# Editing an antibody Fv against a Rhizocola hellebori anti-sigma factor antagonist

A tyrosine next to the N terminus was the landmark of the site on the target, an anti-sigma factor antagonist from Rhizocola hellebori (possibly one domain of it). Structures and binding outcomes were all computed, and none was measured.

Target: MYVEAAIQAAHTASVRIVGELTFESVAEAREQLRALIDAGCRHLVVDIGRLDFCDSTGLGLLLQLRAELIDGAGCLELRGAHGQPRRILDITGAHILFTAAERHRTTSPATSSGRMGVGSH

Starting Fv: VH: EVQLQQSGAELARPGASVKLSCKASGYTFTSYWLQWVKQRPGQGLEWIGAIYPKYDDTRYIQNFKGKATLTADKSSSTAYMQLSSLASEDSAVYYCARTGWINGRYRRDYWGQGTSVTVSS VL: DIVMTQSPASLSMAIGEKVTIRCITSTDVLRFFNWYQQKPGEPPKLLISETSKLQPGVPSRFSSSGYGTDFVFTIENMLSEDVADYYCLQALISPYTFGGGTKLEIK

Backbone model:
């Protein structure tokens, strides 16, 4: 597993995670993503298009960093989810937390009713 | 103890190819980027590229695309750089290194001793 | 590719004087910036990582500061053992790029 990063704009980093994000690799991934946050990045656009596997520890890292960035008025977006990592995001419902798109659809009862009972089970 | 042992000096004719080796010990070879750096006599350091042996992922600076080919043998923990179509400007010392760039505050650099390549008619 | 402009290219200093070397990057590299020392016949030696973090065993007379695109390396109270070539390196993303180097000599 490795991580690559580039600065795109105003404290925004694009990040790619390659390989597997698991109990064995999460410490290294945390360290590298933490370095970007500590250096002042508040918006991480994380590309997981080359992430082949993600366990619960790996998902936990992404959720933890997202929560921290939200607390600092930032965000964490995921892009390129496919295969096993996409299935984990869908089964847990977590993919909706990482989209940069409109989050207000869940605050509009008339439009969200068709989605509330049909979630990504 | 981490060590990078490079192959011996090479003397080559213009237009030939050489293959340099870098044998790693004292760490998990497949889990780190291995860098290659060129230095002509009396000149500065020039990054060539890197390999991540677990996935055979490579990175090259534009000037070395088509000139250098990076490979790795995971079973022997040995990285290789092949230089093709040798010319006088390829006469240099070539280093391999394991570095922790982006997140190197707790990781030491480890450099090979260098391999001298001399291209003469 | 991130272009590195290192200055000066050469510097002659007396023992006890302050050495100052500057690097400018073409793109913001935050604090992911390293300094190397190289003596003749030896591989490069990492002195400072992450802009200002001294490597173990590096004397405190070596320091560096900066952020983003403008970085400064300093040797307080130069000693004869500091005669070497010095290189900056942006450590954010590949292709990793070195500055052109500074040859430091005793006056």

Numbering is sequential along each chain. Binder residues are marked VH or VL, and all others belong to the target. Initially, VH Trp33, Tyr52, Tyr55, Asp57 and Arg59 surrounded that tyrosine, Tyr2, while VL lay against strand residues Ala6 and Ile7 and the helix from Ala35 to Ala39. Each variant was made from the best design so far, the current lead.

1. The VH Asn103Glu, VL Asp28Met variant had lower estimated affinity than the current lead. VH Asn103 in CDR-H3 had rested against Gln32, and VL Asp28 in CDR-L1 had grazed Ile7. Neither replacement held a contact, and the Fv shifted, taking VL Arg31 and Phe32 off Ala39. The two effects could not be separated.

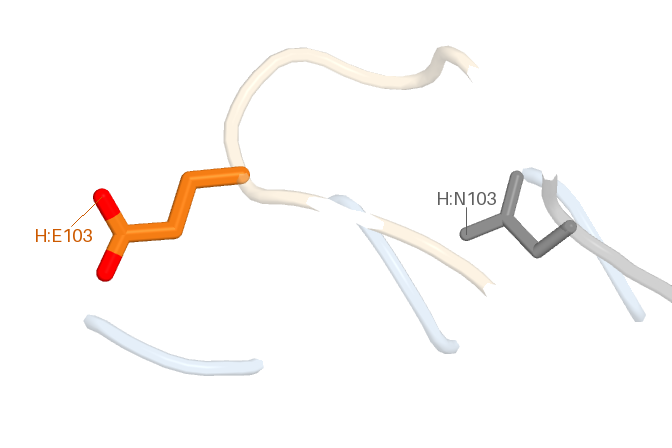
VH Asn103Glu, with the old binder laid onto the new pose and no target residue near enough to draw; close-ups show old side chains gray, new ones orange and target residues blue. Only one of the repeated predictions is pictured each time, with dashes for its possible hydrogen bonds; a bond that most other predictions lack is treated as absent in the text.

2. VH Ile102Lys was a predicted regression from the current lead. The CDR-H3 isoleucine had lightly touched Ala5 and Gln32. Lysine only brushed Glu28, without a salt bridge, and the pose moved, suggesting that a nonpolar side chain suited this spot better.

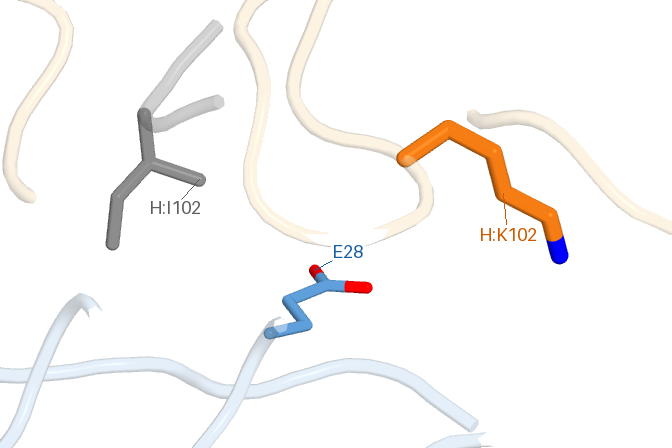
VH Ile102Lys near Glu28, with the old binder laid onto the new pose.

3. For VH Arg107Asn with VL Leu30Glu, the modelled result was a large loss in binding. No reliable pose emerged. VH Arg107 had no lasting contact, whereas VL Leu30 had covered Ile7 and Ala39. A charge on that nonpolar patch was the likelier cause, though it was not tried alone.

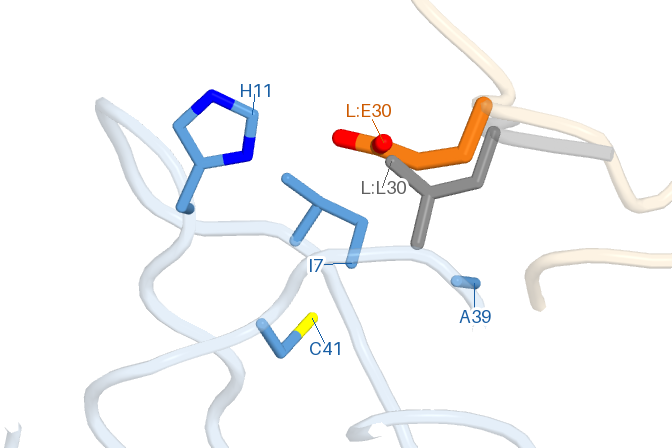
VL Leu30Glu laid onto the earlier pose, beside Ile7, His11, Ala39 and Cys41.

4. The VH Trp33Phe variant's estimated affinity was far below the current lead's. Both rings at this CDR-H1 position lay against Tyr2, and VH Arg107 even gained a salt bridge to Glu31. The contacts did not explain the drop, although the broader indole may have fitted Tyr2 better.

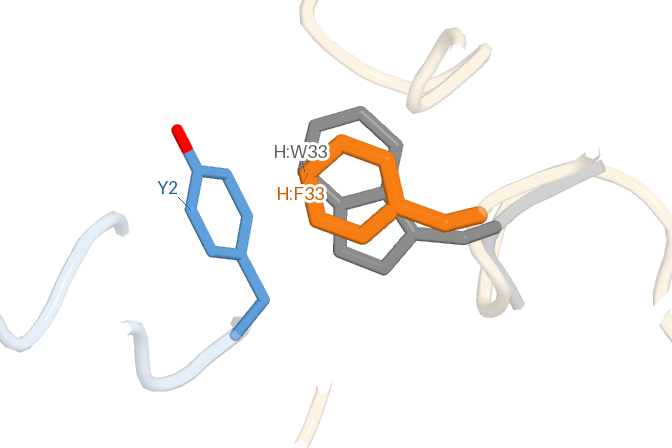
VH Trp33Phe beside Tyr2.

5. VH Tyr55Ile was a large predicted regression. The CDR-H2 tyrosine had hydrogen-bonded to the Met1 backbone and lain against Met1, Tyr2, Val18 and Gly19. With isoleucine, which has neither a flat ring nor a hydroxyl, the Fv could not be placed reliably, so both features may have mattered.

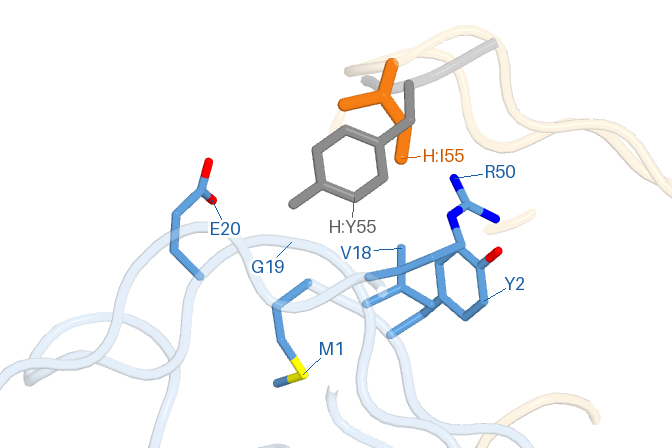
VH Tyr55Ile laid onto the earlier pose, among Met1, Tyr2, Val18, Gly19, Glu20 and Arg50.

6. For VL Ile93Glu, computed binding showed a gain over the current lead. Glutamate at this CDR-L3 position kept isoleucine's contact with Ala6 and added a hydrogen bond to the Ile7 backbone. A long side chain with a polar tip plausibly suited the exposed strand. This variant became the current lead.

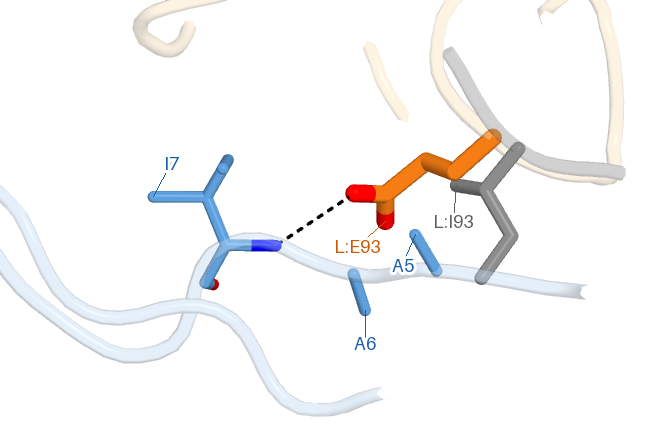
VL Ile93Glu beside Ala5, Ala6 and Ile7.

7. VH Ile102Lys, repeated on the new lead, had far lower estimated affinity. Isoleucine had been grazing Gln32 and Leu36, and lysine left no dependable pose. This again suggested that a charge was poorly accommodated here.

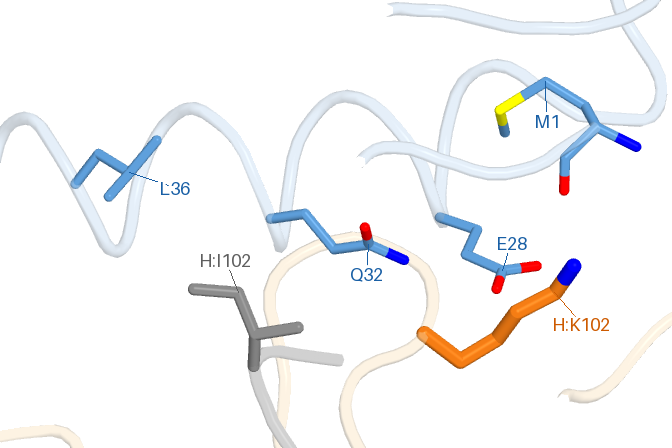
VH Ile102Lys laid onto the earlier pose, with Met1, Glu28, Gln32 and Leu36.

8. VH Gly104Ile with VL Phe32Tyr was a large predicted step back. VH Ile104 pressed on Glu31 and Gln32, where glycine had only skimmed Glu31. VL Phe32 had covered Ala35, Leu36 and Ala39, but tyrosine merely brushed the first two. The Fv shifted, and VL Arg31 lost its hold on the helix. Either the added bulk or a hydroxyl on a nonpolar surface could have been responsible.

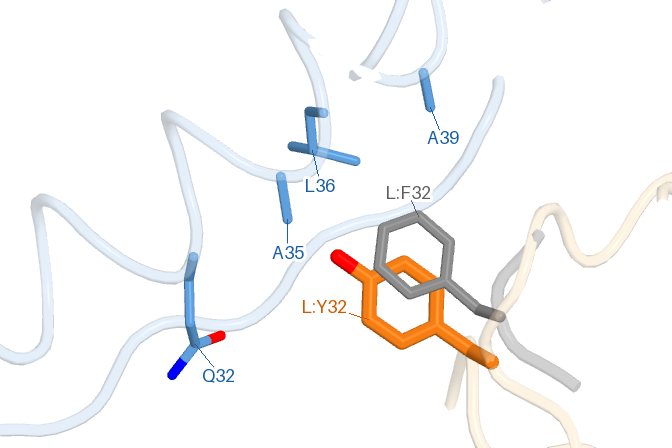
VL Phe32Tyr beside Gln32, Ala35, Leu36 and Ala39.

9. For VL Arg31Ile, modelled binding was on a par with the current lead, which was retained. Isoleucine kept the Ala39 contact but gave up arginine's packing against Asp38 and its hydrogen bond to that residue's backbone. Those interactions apparently contributed little.

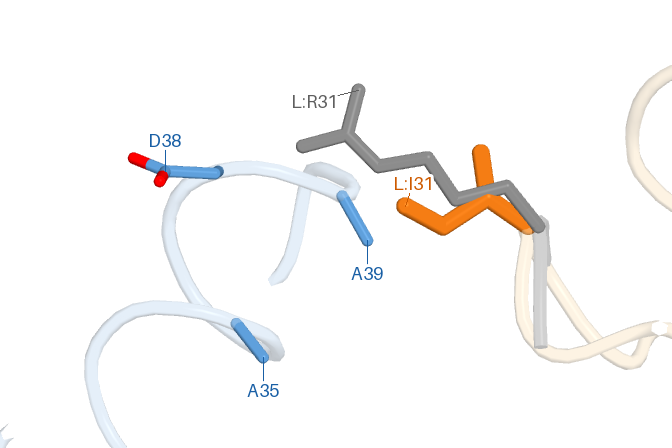
VL Arg31Ile beside Ala35, Asp38 and Ala39.

10. The VL Leu30Ile variant's estimated affinity was lower than the current lead's. Both isomers contacted Ile7 and Ala39, and the only loss was VL Arg31 packing against Asp38, which variant 9 had suggested was dispensable. The contacts left the result unexplained, but branching nearer the backbone may have fitted less well.

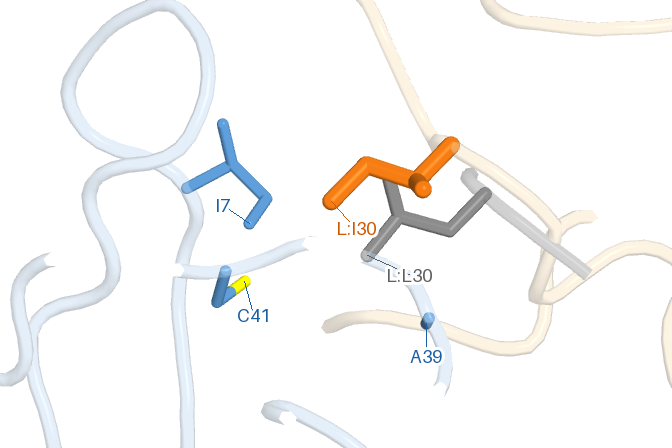
VL Leu30Ile beside Ile7, Ala39 and Cys41.

11. VH Gly104Phe with VL Phe32Leu was a predicted regression. The new VH ring lay on Glu31, Gln32 and Ala35, while VL Leu32 kept Ala39 but lost Ala35 and Leu36. As in variant 8, extra bulk in CDR-H3 came with poorer VL coverage of the helix, and neither edit could be singled out.

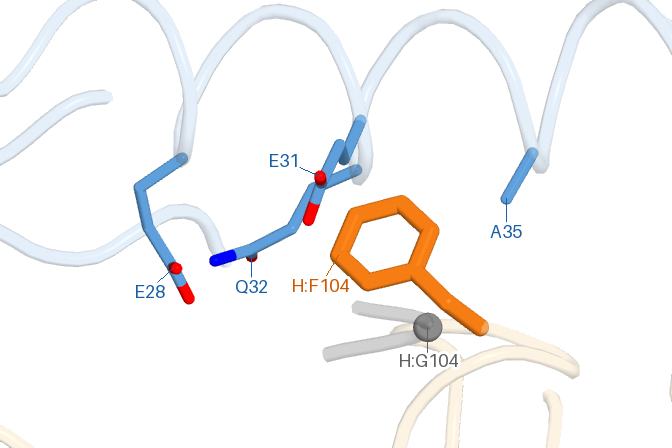
VH Gly104Phe beside Glu28, Glu31, Gln32 and Ala35.

12. For VH Trp101Asn, the computed result was parity with the current lead. The CDR-H3 tryptophan had no persistent target contact, and asparagine just reached Val3 and Gln32. VH Ile102 settled against Gln32, while VL Glu93 lost its hydrogen bond and VL Arg31 its packing against Asp38. The changes may have cancelled, and the lead was unchanged.

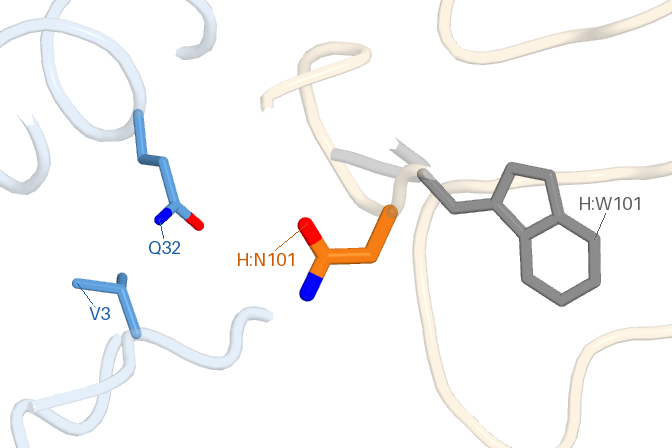
VH Trp101Asn near Val3 and Gln32.

13. The VL Glu50Leu, VL Leu92Trp variant had far lower estimated affinity. VL position 50 in CDR-L2 held no contact in either form. VL Trp92 spread over Ala5, Ala6, Ile7 and Leu36, where leucine had met only Ile7, but VL Phe32 lost Leu36 and VL Arg31 lost Ala39. The indole may have crowded its neighbours, although the edit was not isolated.

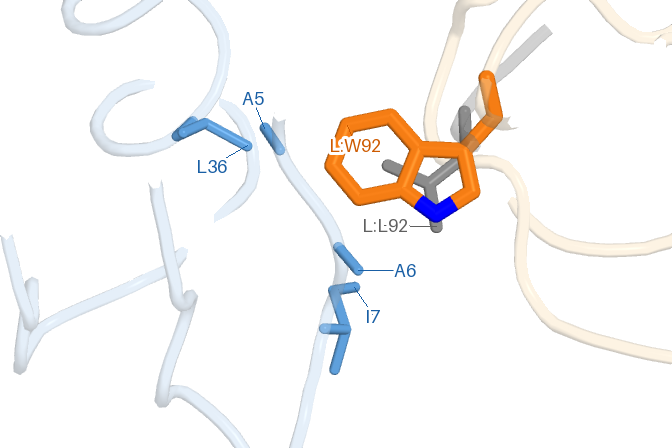
VL Leu92Trp beside Ala5, Ala6, Ile7 and Leu36.

14. VH Tyr55Glu with VL Phe32Ser was a large predicted regression, with no trustworthy pose. The edits removed one ring from the pocket by Tyr2 and another from the nonpolar face of the helix. Given variant 5, losing VH Tyr55 might have been enough.

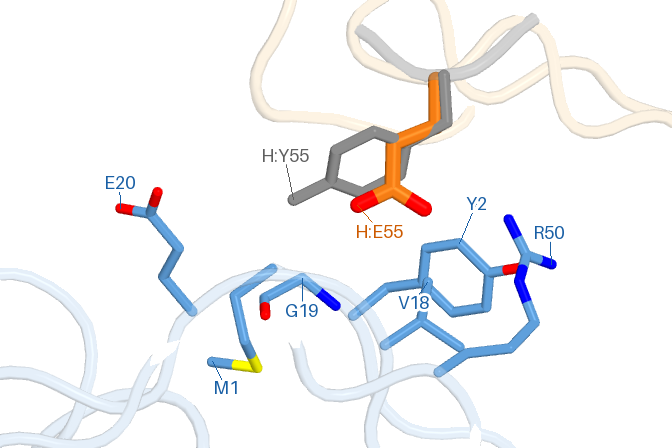
VH Tyr55Glu laid onto the earlier pose, among Met1, Tyr2, Val18, Gly19, Glu20 and Arg50.

15. For VH Trp101Asn with VH Asn103Gly, modelled binding improved on the current lead. Both new residues touched the helix only lightly, much as VH Asn103 had. Between them, however, VH Ile102 now packed against Gln32 and Leu36 and made a backbone hydrogen bond to Gln32. Since VH Trp101Asn alone had been neutral, glycine probably let the loop settle, perhaps with the asparagine's help. Both edits were carried forward.

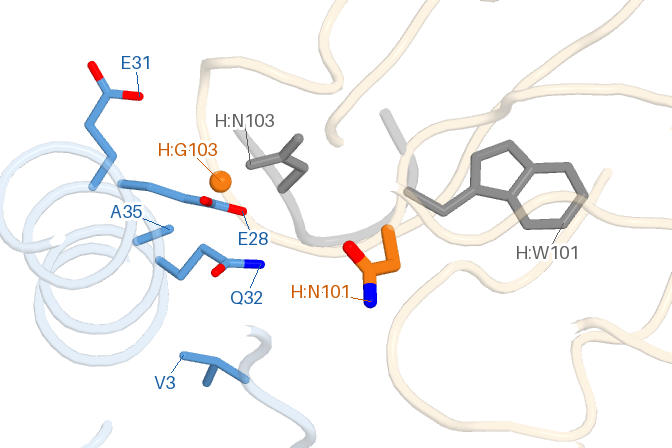
VH Asn103Gly and VH Trp101Asn, with Val3, Glu28, Glu31, Gln32 and Ala35.

16. The VL Glu93Arg variant's estimated affinity was close to that of the current lead, which was kept. Glutamate no longer showed its Ile7 hydrogen bond, and both side chains simply rested on Ala6. The sign of the charge seemed unimportant, and that bond inessential.

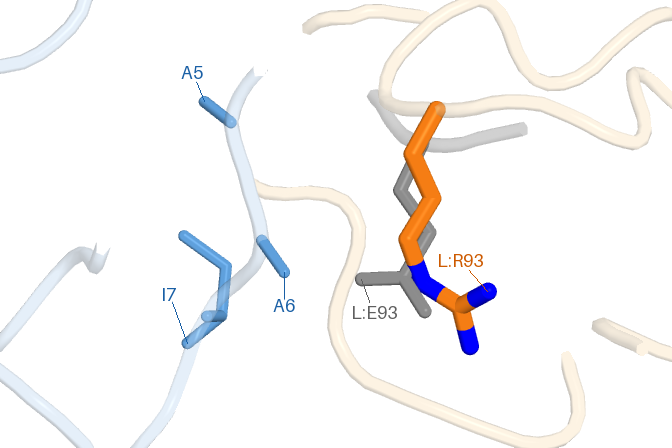
VL Glu93Arg beside Ala5, Ala6 and Ile7.

17. VL Arg31Ile with VL Ala91Gly brought no predicted change, and neither edit was kept. Isoleucine again preserved the Ala39 contact without the Asp38 backbone hydrogen bond. VL position 91 in CDR-L3 had no lasting target contact before or after.

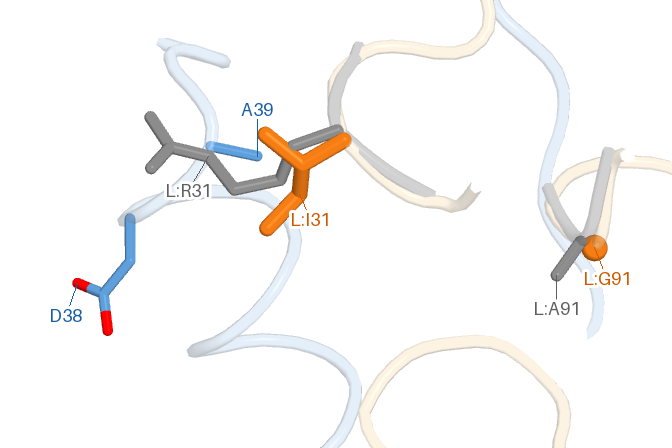
VL Arg31Ile and VL Ala91Gly, with Asp38 and Ala39.

The best design overall was variant 15, carrying VH Trp101Asn, VH Asn103Gly and VL Ile93Glu. It was predicted to bind far better than the starting Fv, with a confidently modelled interface.

Final Fv: VH: EVQLQQSGAELARPGASVKLSCKASGYTFTSYWLQWVKQRPGQGLEWIGAIYPKYDDTRYIQNFKGKATLTADKSSSTAYMQLSSLASEDSAVYYCARTGNIGGRYRRDYWGQGTSVTVSS VL: DIVMTQSPASLSMAIGEKVTIRCITSTDVLRFFNWYQQKPGEPPKLLISETSKLQPGVPSRFSSSGYGTDFVFTIENMLSEDVADYYCLQALESPYTFGGGTKLEIK

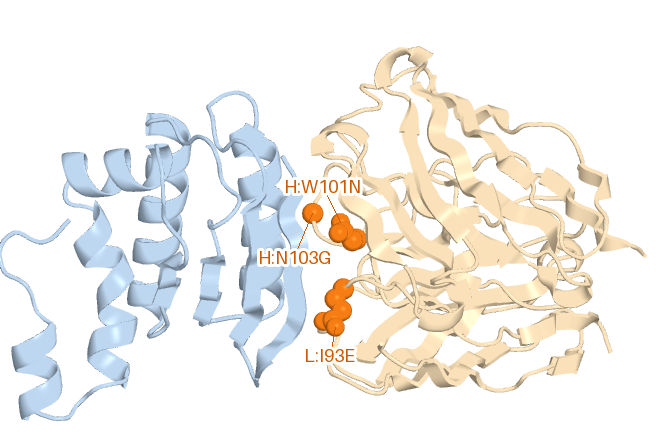
The final complex, with the target pale blue, the binder pale orange and side chains that differ from the start as orange spheres.

The predictions favored large aromatics around Tyr2, particularly VH Trp33 and Tyr55. Alongside them, VH Tyr52 bonded to the Met1 backbone, and VH Asp57 and Arg59 paired with Arg50 and Glu4, though these three were never varied. On the nonpolar patch of Ile7, Ala35, Leu36 and Ala39, they favored keeping VL Leu30, Phe32 and Leu92. In CDR-H3, they favored a nonpolar VH Ile102 against Gln32 and Leu36, flanked by asparagine and glycine, with the unedited VH Arg105 reaching Glu28. VL position 93 accepted a long side chain of either charge, and VL position 31 accepted arginine or isoleucine.

The changes to avoid, by these predictions, were smaller residues at VH 33 or 55, lysine at VH 102 and even isoleucine at VL 30. Added bulk at VH 104 or VL 92 was also suspect, though tried only alongside other edits: it made more local contacts while VL lost some of its hold on the helix.